A nanobody against a KTSC domain-containing protein

The starting design is a 125-residue nanobody that sits against a KTSC domain-containing protein mainly through its CDR2 and CDR3 loops. All structures and binding effects here are computed rather than measured.

Target: MQRQIVESTSIKSIGYDQEEEVLEVEFQSGGVYQYIGVPRDVYGGLLAARSKGRYFGEFVRLSYPYEKIR

Starting nanobody: EVQLVESGGGLVEAGGSLRLSCVASGLTLSNSALAWFRQVPGQEREFVSHIGARRGRTYYADSVKGRFTISRDNAKNAMYLQMNELKPDDTAVYYCAAREYGAPSSGPGPGYTFWGQGTQVTVSS

In silico complex, binder last:
């Protein structure tokens, strides 16, 4: 999945597959995770957030099933 | 009114198989992301499997990979969970869940809007 680099102390890059509704997050620590069933508006909110790490923790981390892919 | 109705649960010996069904009314499953969750009393619901709305990409919890298969039958407006090589640890109430493709989030929490009432699966040793 193509990812865009973002400005964040915890998140390195973010990608989104709109057809499958999968959010892919690469962390500065090196892990890459796919979050499943993430609505497009949640992805948009993550991109727009001033603190992407805080947004992720509040709206994504415990809300969607996920798979670690690296 | 949207309703999801699970069926196919029951008592089975370890190593056996069951096929769960989820039939929808008021919602077209062919345009929905679909999932199965399970819950043991006193524990939080556990993700089991997901099938995507558009390309139908499937995902499975590690504990069920290779044993369970999620599928969809658009003509019957139904989804299924084929459960093989069942273990006592698979004992739970199984719920089907759905979210229409493109629907906005409803806030923090699970990303699925509609849930069934559950069907009991009991695996004896």
């Amino acid at each position: 999945m193509q990812r865009q680099i973002v400005e964040s102390t915890s998140i390195k890059s973010i990608g989104y597959d709109q057809e499958e509704e999968v959010l892919e997050v690469e962390f500065q620590s090196g892990g890459v995770y796919q979050y499943i069933g993430v609505p497009r508006d949640v992805y948009g909110g993550l991109l727009a957030a001033r603190s992407k790490g805080r947004y992720f923790g509040e709206f994504v981390r415990l809300s969607y099933p996920y798979e670690k892919i690296r | 009114e949207v309703q999801l109705v699970e069926s196919g649960g029951g008592l089975v010996e370890a190593g056996g198989s069951l096929r769960l069904s989820c039939v929808a009314s008021g919602l077209t499953l062919s345009n929905s992301a679909l999932a199965w969750f399970r819950q043991v009393p006193g524990q939080e619901r556990e993700f089991v499997s997901h099938i995507g709305a558009r390309r139908g990409r499937t995902y499975y919890a590690d504990s069920v990979k290779g044993r369970f298969t999620i599928s969809r039958d658009n003509a019957k407006n139904a989804m299924y969970l084929q459960m093989n090589e069942l273990k006592p640890d698979d004992t739970a109430v199984y719920y089907c869940a759905a979210r229409e493709y493109g629907a906005p989030s409803s806030g923090p929490g699970p990303g699925y809007t509609f849930w069934g009432q559950g069907t009991q699966v009991t695996v004896s040793s």

Numbering is sequential along each chain, not an antibody scheme. The nanobody's R55 and R99 form salt bridges with an acidic stretch of the target, D17 to E21. Its H50 and Y59 rest on the target's I36, and CDR3 reaches the target's D41, F59 and S63. Every replacement is in the nanobody, and each variant is compared with the template, the best design so far.

1. What does A33→L do in CDR1? Prediction: the replacement is computed to be favorable. Alanine has no steady contact, whereas leucine lies against the target's E21. The longer side chain probably fills spare room beside the glutamate's carbon chain. L33 enters the template.

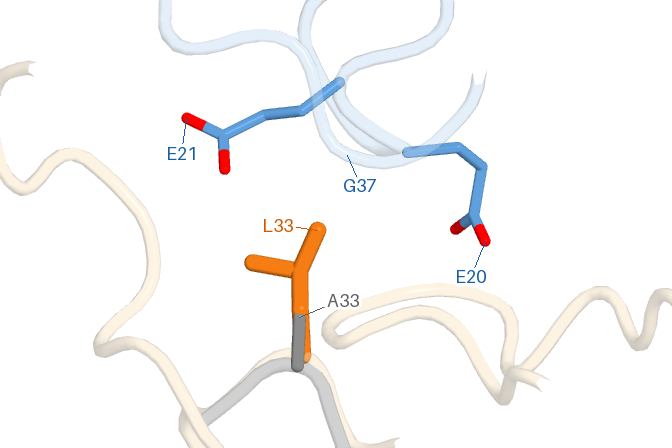
A33→L near the target's E20, E21 and G37, with the old side chain gray, the new one orange and target residues blue. Each close-up shows one of several predicted models, with close polar atoms joined by dashes; the description keeps to bonds found in a majority of the models.

2. How does A103→Y fare in CDR3? Prediction: affinity is computed to be lower. Alanine and tyrosine both only graze the target's P39, so the ring adds bulk without gaining a partner. The contacts do not explain the decline, and A103 stays.

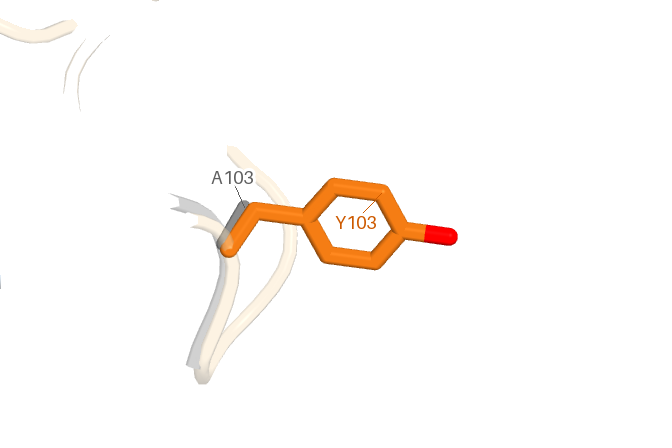
A103→Y, with no target residue close enough to be drawn.

3. What follows from S105→R + P110→W, both in CDR3? Prediction: the pair raises predicted affinity. R105 keeps the backbone hydrogen bond to the target's D41, trading serine's other bond to D41 and its contact with P39 for packing against the target's helical V42 and F59. W110 settles on the target's S63, which proline only brushes. Broader surface coverage may explain the gain, though neither replacement can be credited alone. Both join the template.

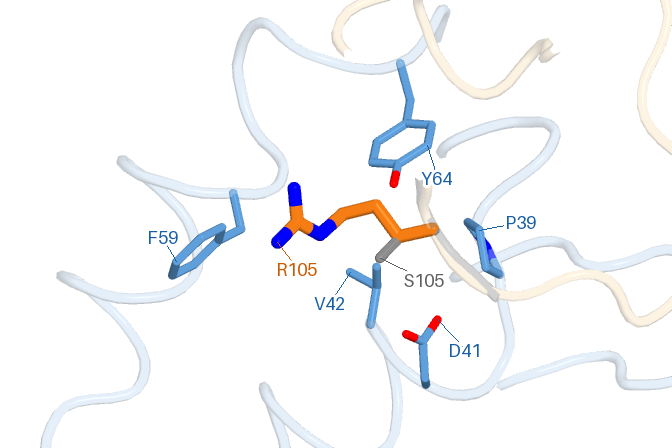
S105→R beside the target's P39, D41, V42, F59 and Y64.

4. What about Y101→M + R105→F in the same loop? Prediction: this combination is computed to be unfavorable. Methionine still meets the target's E19 and E21 but cannot make tyrosine's hydrogen bond to the Q18 backbone. Phenylalanine retains the target's D41 and V42 but loses F59. The nanobody's R57 also lets go of the target's E20. Any of these losses could contribute, and the template is unchanged.

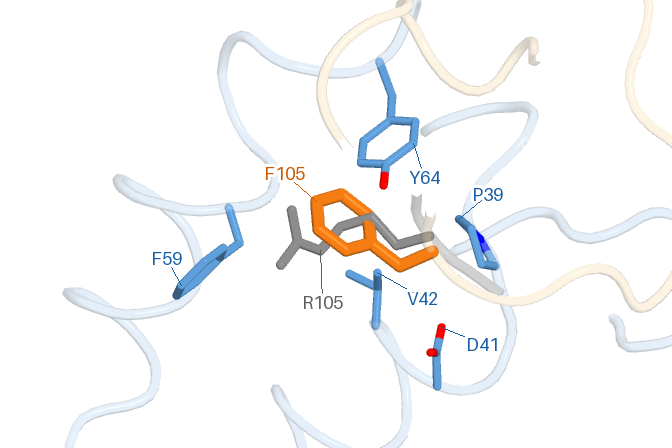
R105→F with the target's P39, D41, V42, F59 and Y64.

5. How does the design respond to R55→G + R99→K, in CDR2 and CDR3? Prediction: computed affinity is much lower. Glycine keeps the backbone bond to the target's E20 but loses the packing there and the salt bridge to D17. Lysine preserves the salt bridge to the target's E21, yet lacks arginine's hydrogen bond to the G37 backbone and its contact with P39. Arginine's broad charged tip can serve several partners at once, which may matter at either site. Both arginines stay.

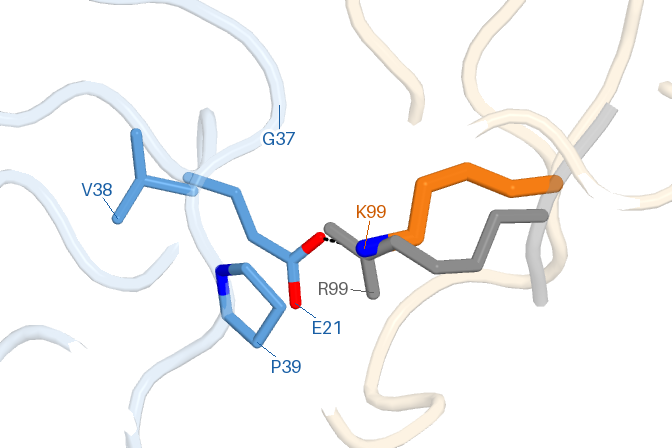
R99→K among the target's E21, G37, V38 and P39.

6. What comes of R57→G + Y101→F, again in CDR2 and CDR3? Prediction: the variant has lower predicted affinity. G57 holds the backbone bond to the target's E20 but gives up packing there and a hydrogen bond to Q34. F101 lies against the target's Q18, E19 and E21, without a hydroxyl to bond to the Q18 backbone. The missing hydrogen bonds are plausible causes, though their effects cannot be separated. Neither replacement is kept.

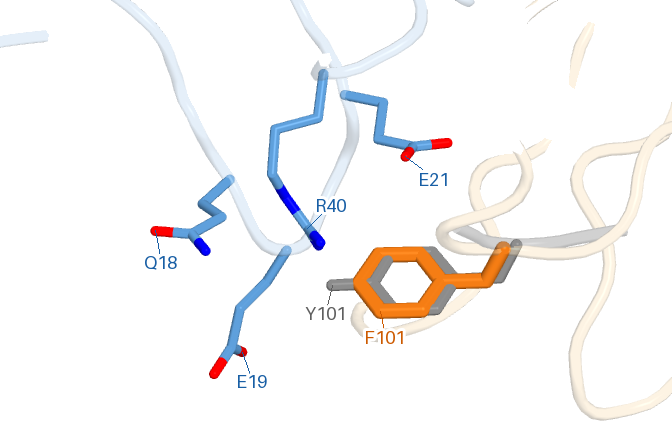
Y101→F near the target's Q18, E19, E21 and R40.

7. What is the effect of Y112→L, late in CDR3? Prediction: it is computed to be strongly unfavorable. Tyrosine only skims the target's I36 and P65, and leucine has no steady contact. Elsewhere, the nanobody's L33 shifts from the target's E21 to G37, and its R57 loses the target's E20 while its A53 and Y101 gain that partner. This rearrangement suggests that the ring supports the loop's shape or placement. Y112 remains.

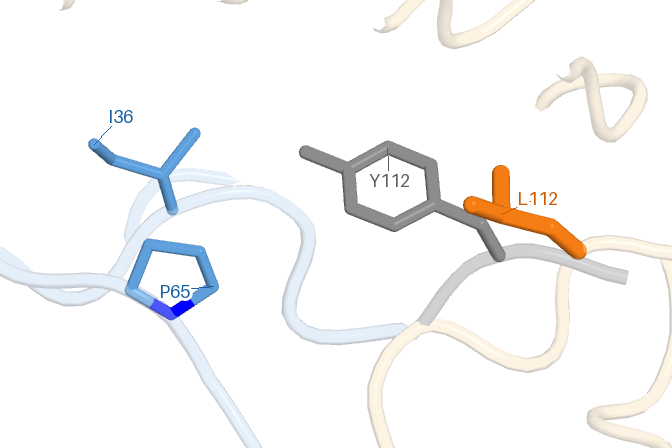
Y112→L next to the target's I36 and P65.

8. And Y112→R at the same position? Prediction: computed affinity falls sharply. No reliable bound arrangement emerges, so arginine's contacts cannot be read. As with leucine, removing the ring may unsettle CDR3, and a charge may also sit poorly near the target's nonpolar I36 and P65. The template keeps tyrosine.

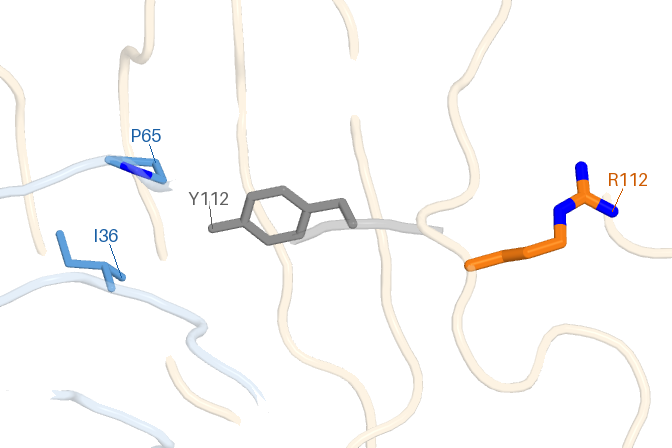
Y112→R laid onto the template's pose, with the target's I36 and P65.

9. What happens with R54→K in CDR2? Prediction: computed affinity is essentially unchanged. Both residues rest against the target's E19 without a salt bridge. Either long, positive side chain seems adequate at this acidic edge, and R54 is retained.

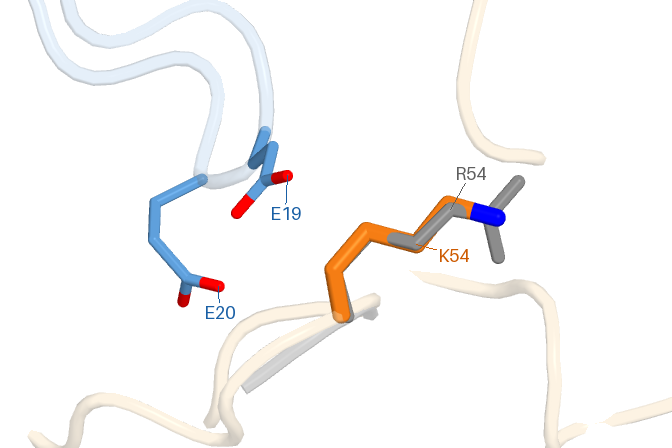
R54→K beside the target's E19 and E20.

10. How does R105→M compare in CDR3? Prediction: the replacement is computed to be about neutral. Methionine maintains the backbone bond to the target's D41 and the packing on V42, but not the contact with F59. Neither that contact nor the positive charge therefore appears essential, which also makes the loss of F59 a less likely explanation for variant 4. The template keeps R105.

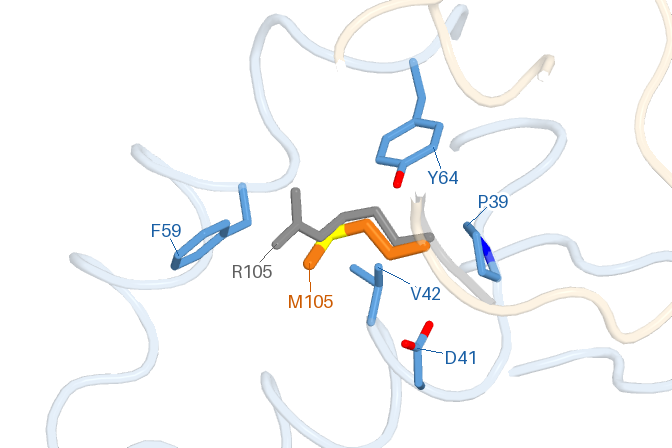
R105→M near the target's P39, D41, V42, F59 and Y64.

11. Where does Y59→L, in CDR2, lead? Prediction: to lower predicted affinity. Tyrosine lies across the target's V22, I36 and E67 and hydrogen-bonds to Q34. Leucine keeps I36 and E67 and picks up the target's P65 and Y66, but loses V22 and Q34. The nanobody's L33 gains the target's G37, and its R57 forms a salt bridge with the target's E67. These additions apparently cannot make up for the ring and hydroxyl, so Y59 stays.

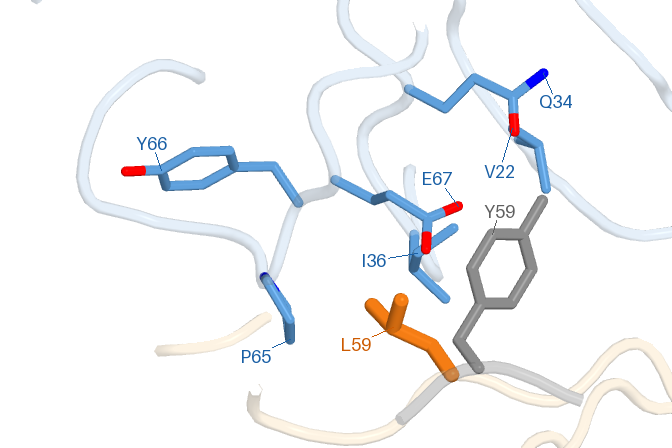
Y59→L with the target's V22, Q34, I36, P65, Y66 and E67.

12. What does G52→L do in CDR2? Prediction: it is computed to be highly unfavorable. Glycine just brushes the target's E20, and with leucine the complex cannot be modelled with confidence. There may be no room for a bulky side chain, or the loop may need glycine's backbone freedom. The replacement is dropped.

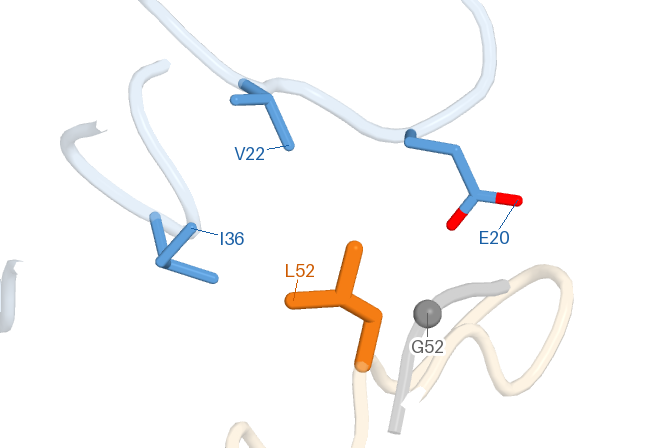
G52→L near the target's E20, V22 and I36.

13. What results from Y59→K + R99→S, in CDR2 and CDR3? Prediction: a large drop in computed affinity. The nanobody has no dependable placement, leaving the new contacts unknown. The pair removes both the ring covering the target's V22 and I36 and the charge paired with its E21. Disturbing two anchors is a likely cause, with each one's share unresolved. The template stands.

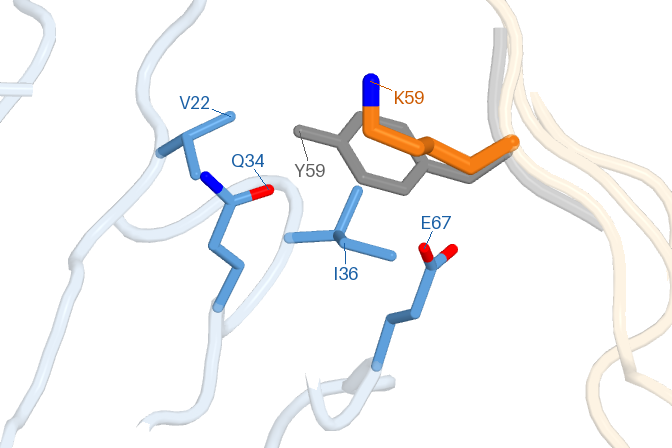
Y59→K superimposed on the template's pose, with the target's V22, Q34, I36 and E67.

14. How does P104→K fare in CDR3? Prediction: computed affinity is higher. Proline makes only glancing contact with the target's P39 and D41, while lysine rests against D41. No salt bridge is seen, but a flexible, positive side chain plausibly suits this acidic spot, and removing proline may also relax the loop. K104 enters the template.

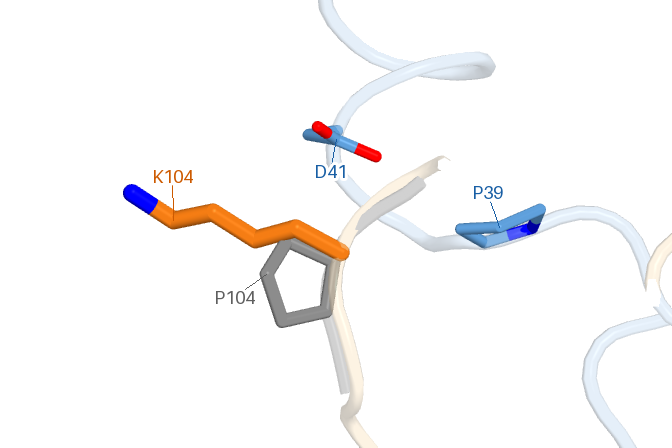
P104→K beside the target's P39 and D41.

15. What about Y59→M in CDR2? Prediction: this is computed to be unfavorable. Like leucine, methionine meets the target's I36, P65, Y66 and E67 while losing V22 and the hydrogen bond to Q34. The nanobody's R57 again pairs with the target's E67. The repeated pattern suggests that nonpolar packing alone cannot stand in for tyrosine, which is retained.

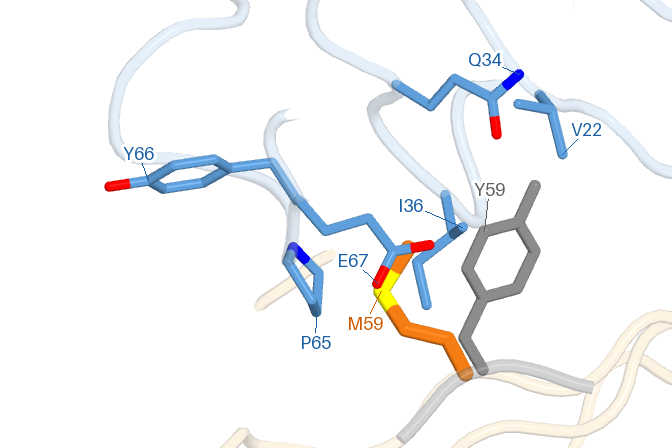
Y59→M among the target's V22, Q34, I36, P65, Y66 and E67.

16. What follows from R99→A + Y112→K, both in CDR3? Prediction: the variant's predicted affinity is far lower. No trustworthy pose is found. Alanine cannot supply arginine's links to the target's E21 and G37, and lysine removes the ring near the target's I36 and P65. Either change might be enough, and neither is carried forward.

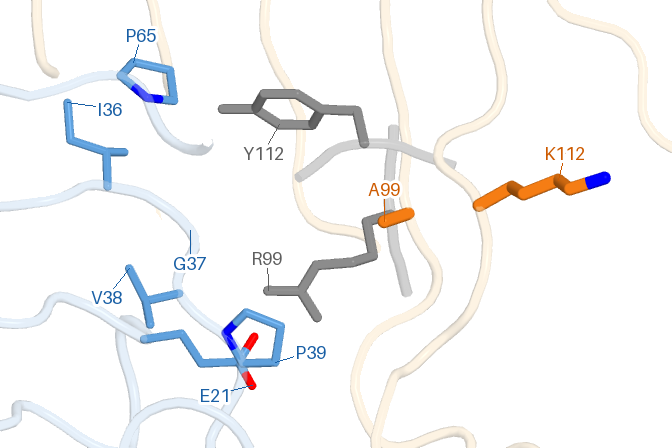
R99→A + Y112→K laid onto the template's pose, with the target's E21, I36, G37, V38, P39 and P65.

17. What is the effect of G111→S in CDR3? Prediction: it is computed to be very unfavorable. Glycine lightly touches the target's G37, S63 and Y64. Serine presses against Y64, while the nanobody's framework residue F47 loses the target's I36. These modest shifts do not fully explain the decline, but even a small side chain may distort a close-fitting turn. G111 stays.

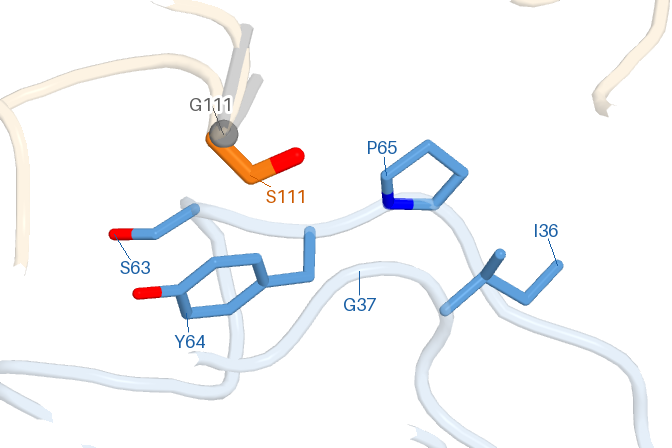
G111→S near the target's I36, G37, S63, Y64 and P65.

18. What does R99→N do in CDR3? Prediction: computed affinity drops steeply. Arginine forms a salt bridge with the target's E21 and a hydrogen bond to the G37 backbone, whereas the shorter, neutral asparagine makes no lasting contact. This single replacement shows that the position matters in its own right, probably through both reach and charge. R99 is kept.

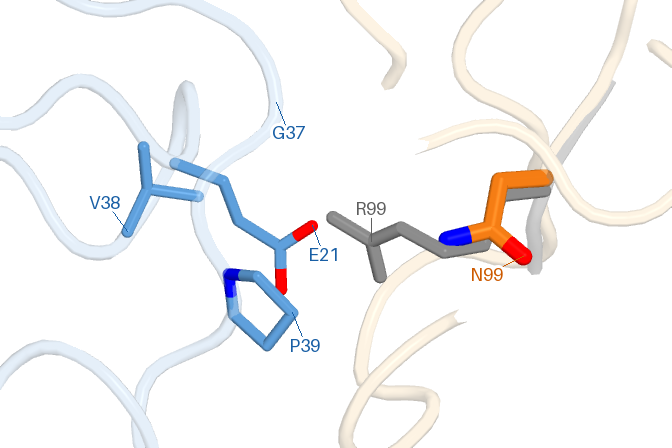
R99→N with the target's E21, G37, V38 and P39.

The best design overall is variant 14, carrying A33→L + P104→K + S105→R + P110→W. Its predicted affinity is much higher than that of the starting design, and its interface is modelled with confidence.

Final nanobody: EVQLVESGGGLVEAGGSLRLSCVASGLTLSNSLLAWFRQVPGQEREFVSHIGARRGRTYYADSVKGRFTISRDNAKNAMYLQMNELKPDDTAVYYCAAREYGAKRSGPGWGYTFWGQGTQVTVSS

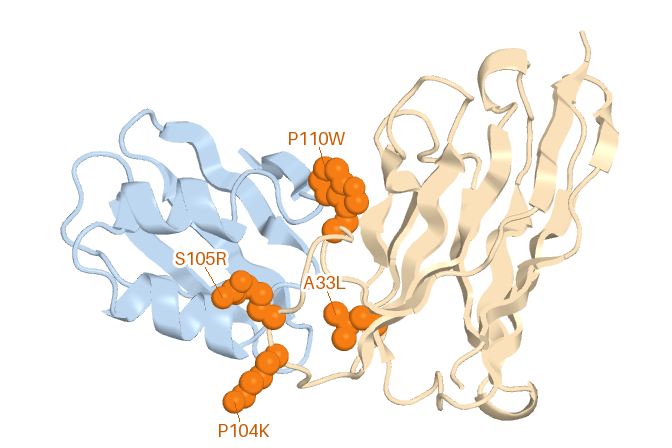
The final complex, with the target pale blue, the nanobody pale orange and side chains that differ from the start as orange spheres.

Against the target's acidic stretch, the predictions favor long, positive side chains, especially the nanobody's R99, which links the target's E21 and G37. Leucine at nanobody position 33 adds packing on that glutamate. The nanobody's R55, R57 and Y101 also bond to this region, though they are tested only in pairs of replacements, and its position 54 accepts arginine or lysine.

Over the target's V22, Q34 and I36, they favor tyrosine at nanobody position 59, offering both a ring and a hydrogen bond. Near the target's D41 and V42, they favor lysine at nanobody position 104 and a long side chain, arginine or methionine, at 105. The nanobody's W110, gained together with R105, covers the target's S63 to P65.

The predictions argue against shortening the nanobody's R99, swapping its Y59 or Y112 for nonaromatic residues, putting tyrosine at 103, or adding side chains at G52 and G111. Those two glycines and Y112 hardly touch the target, yet replacing them brings some of the large computed losses.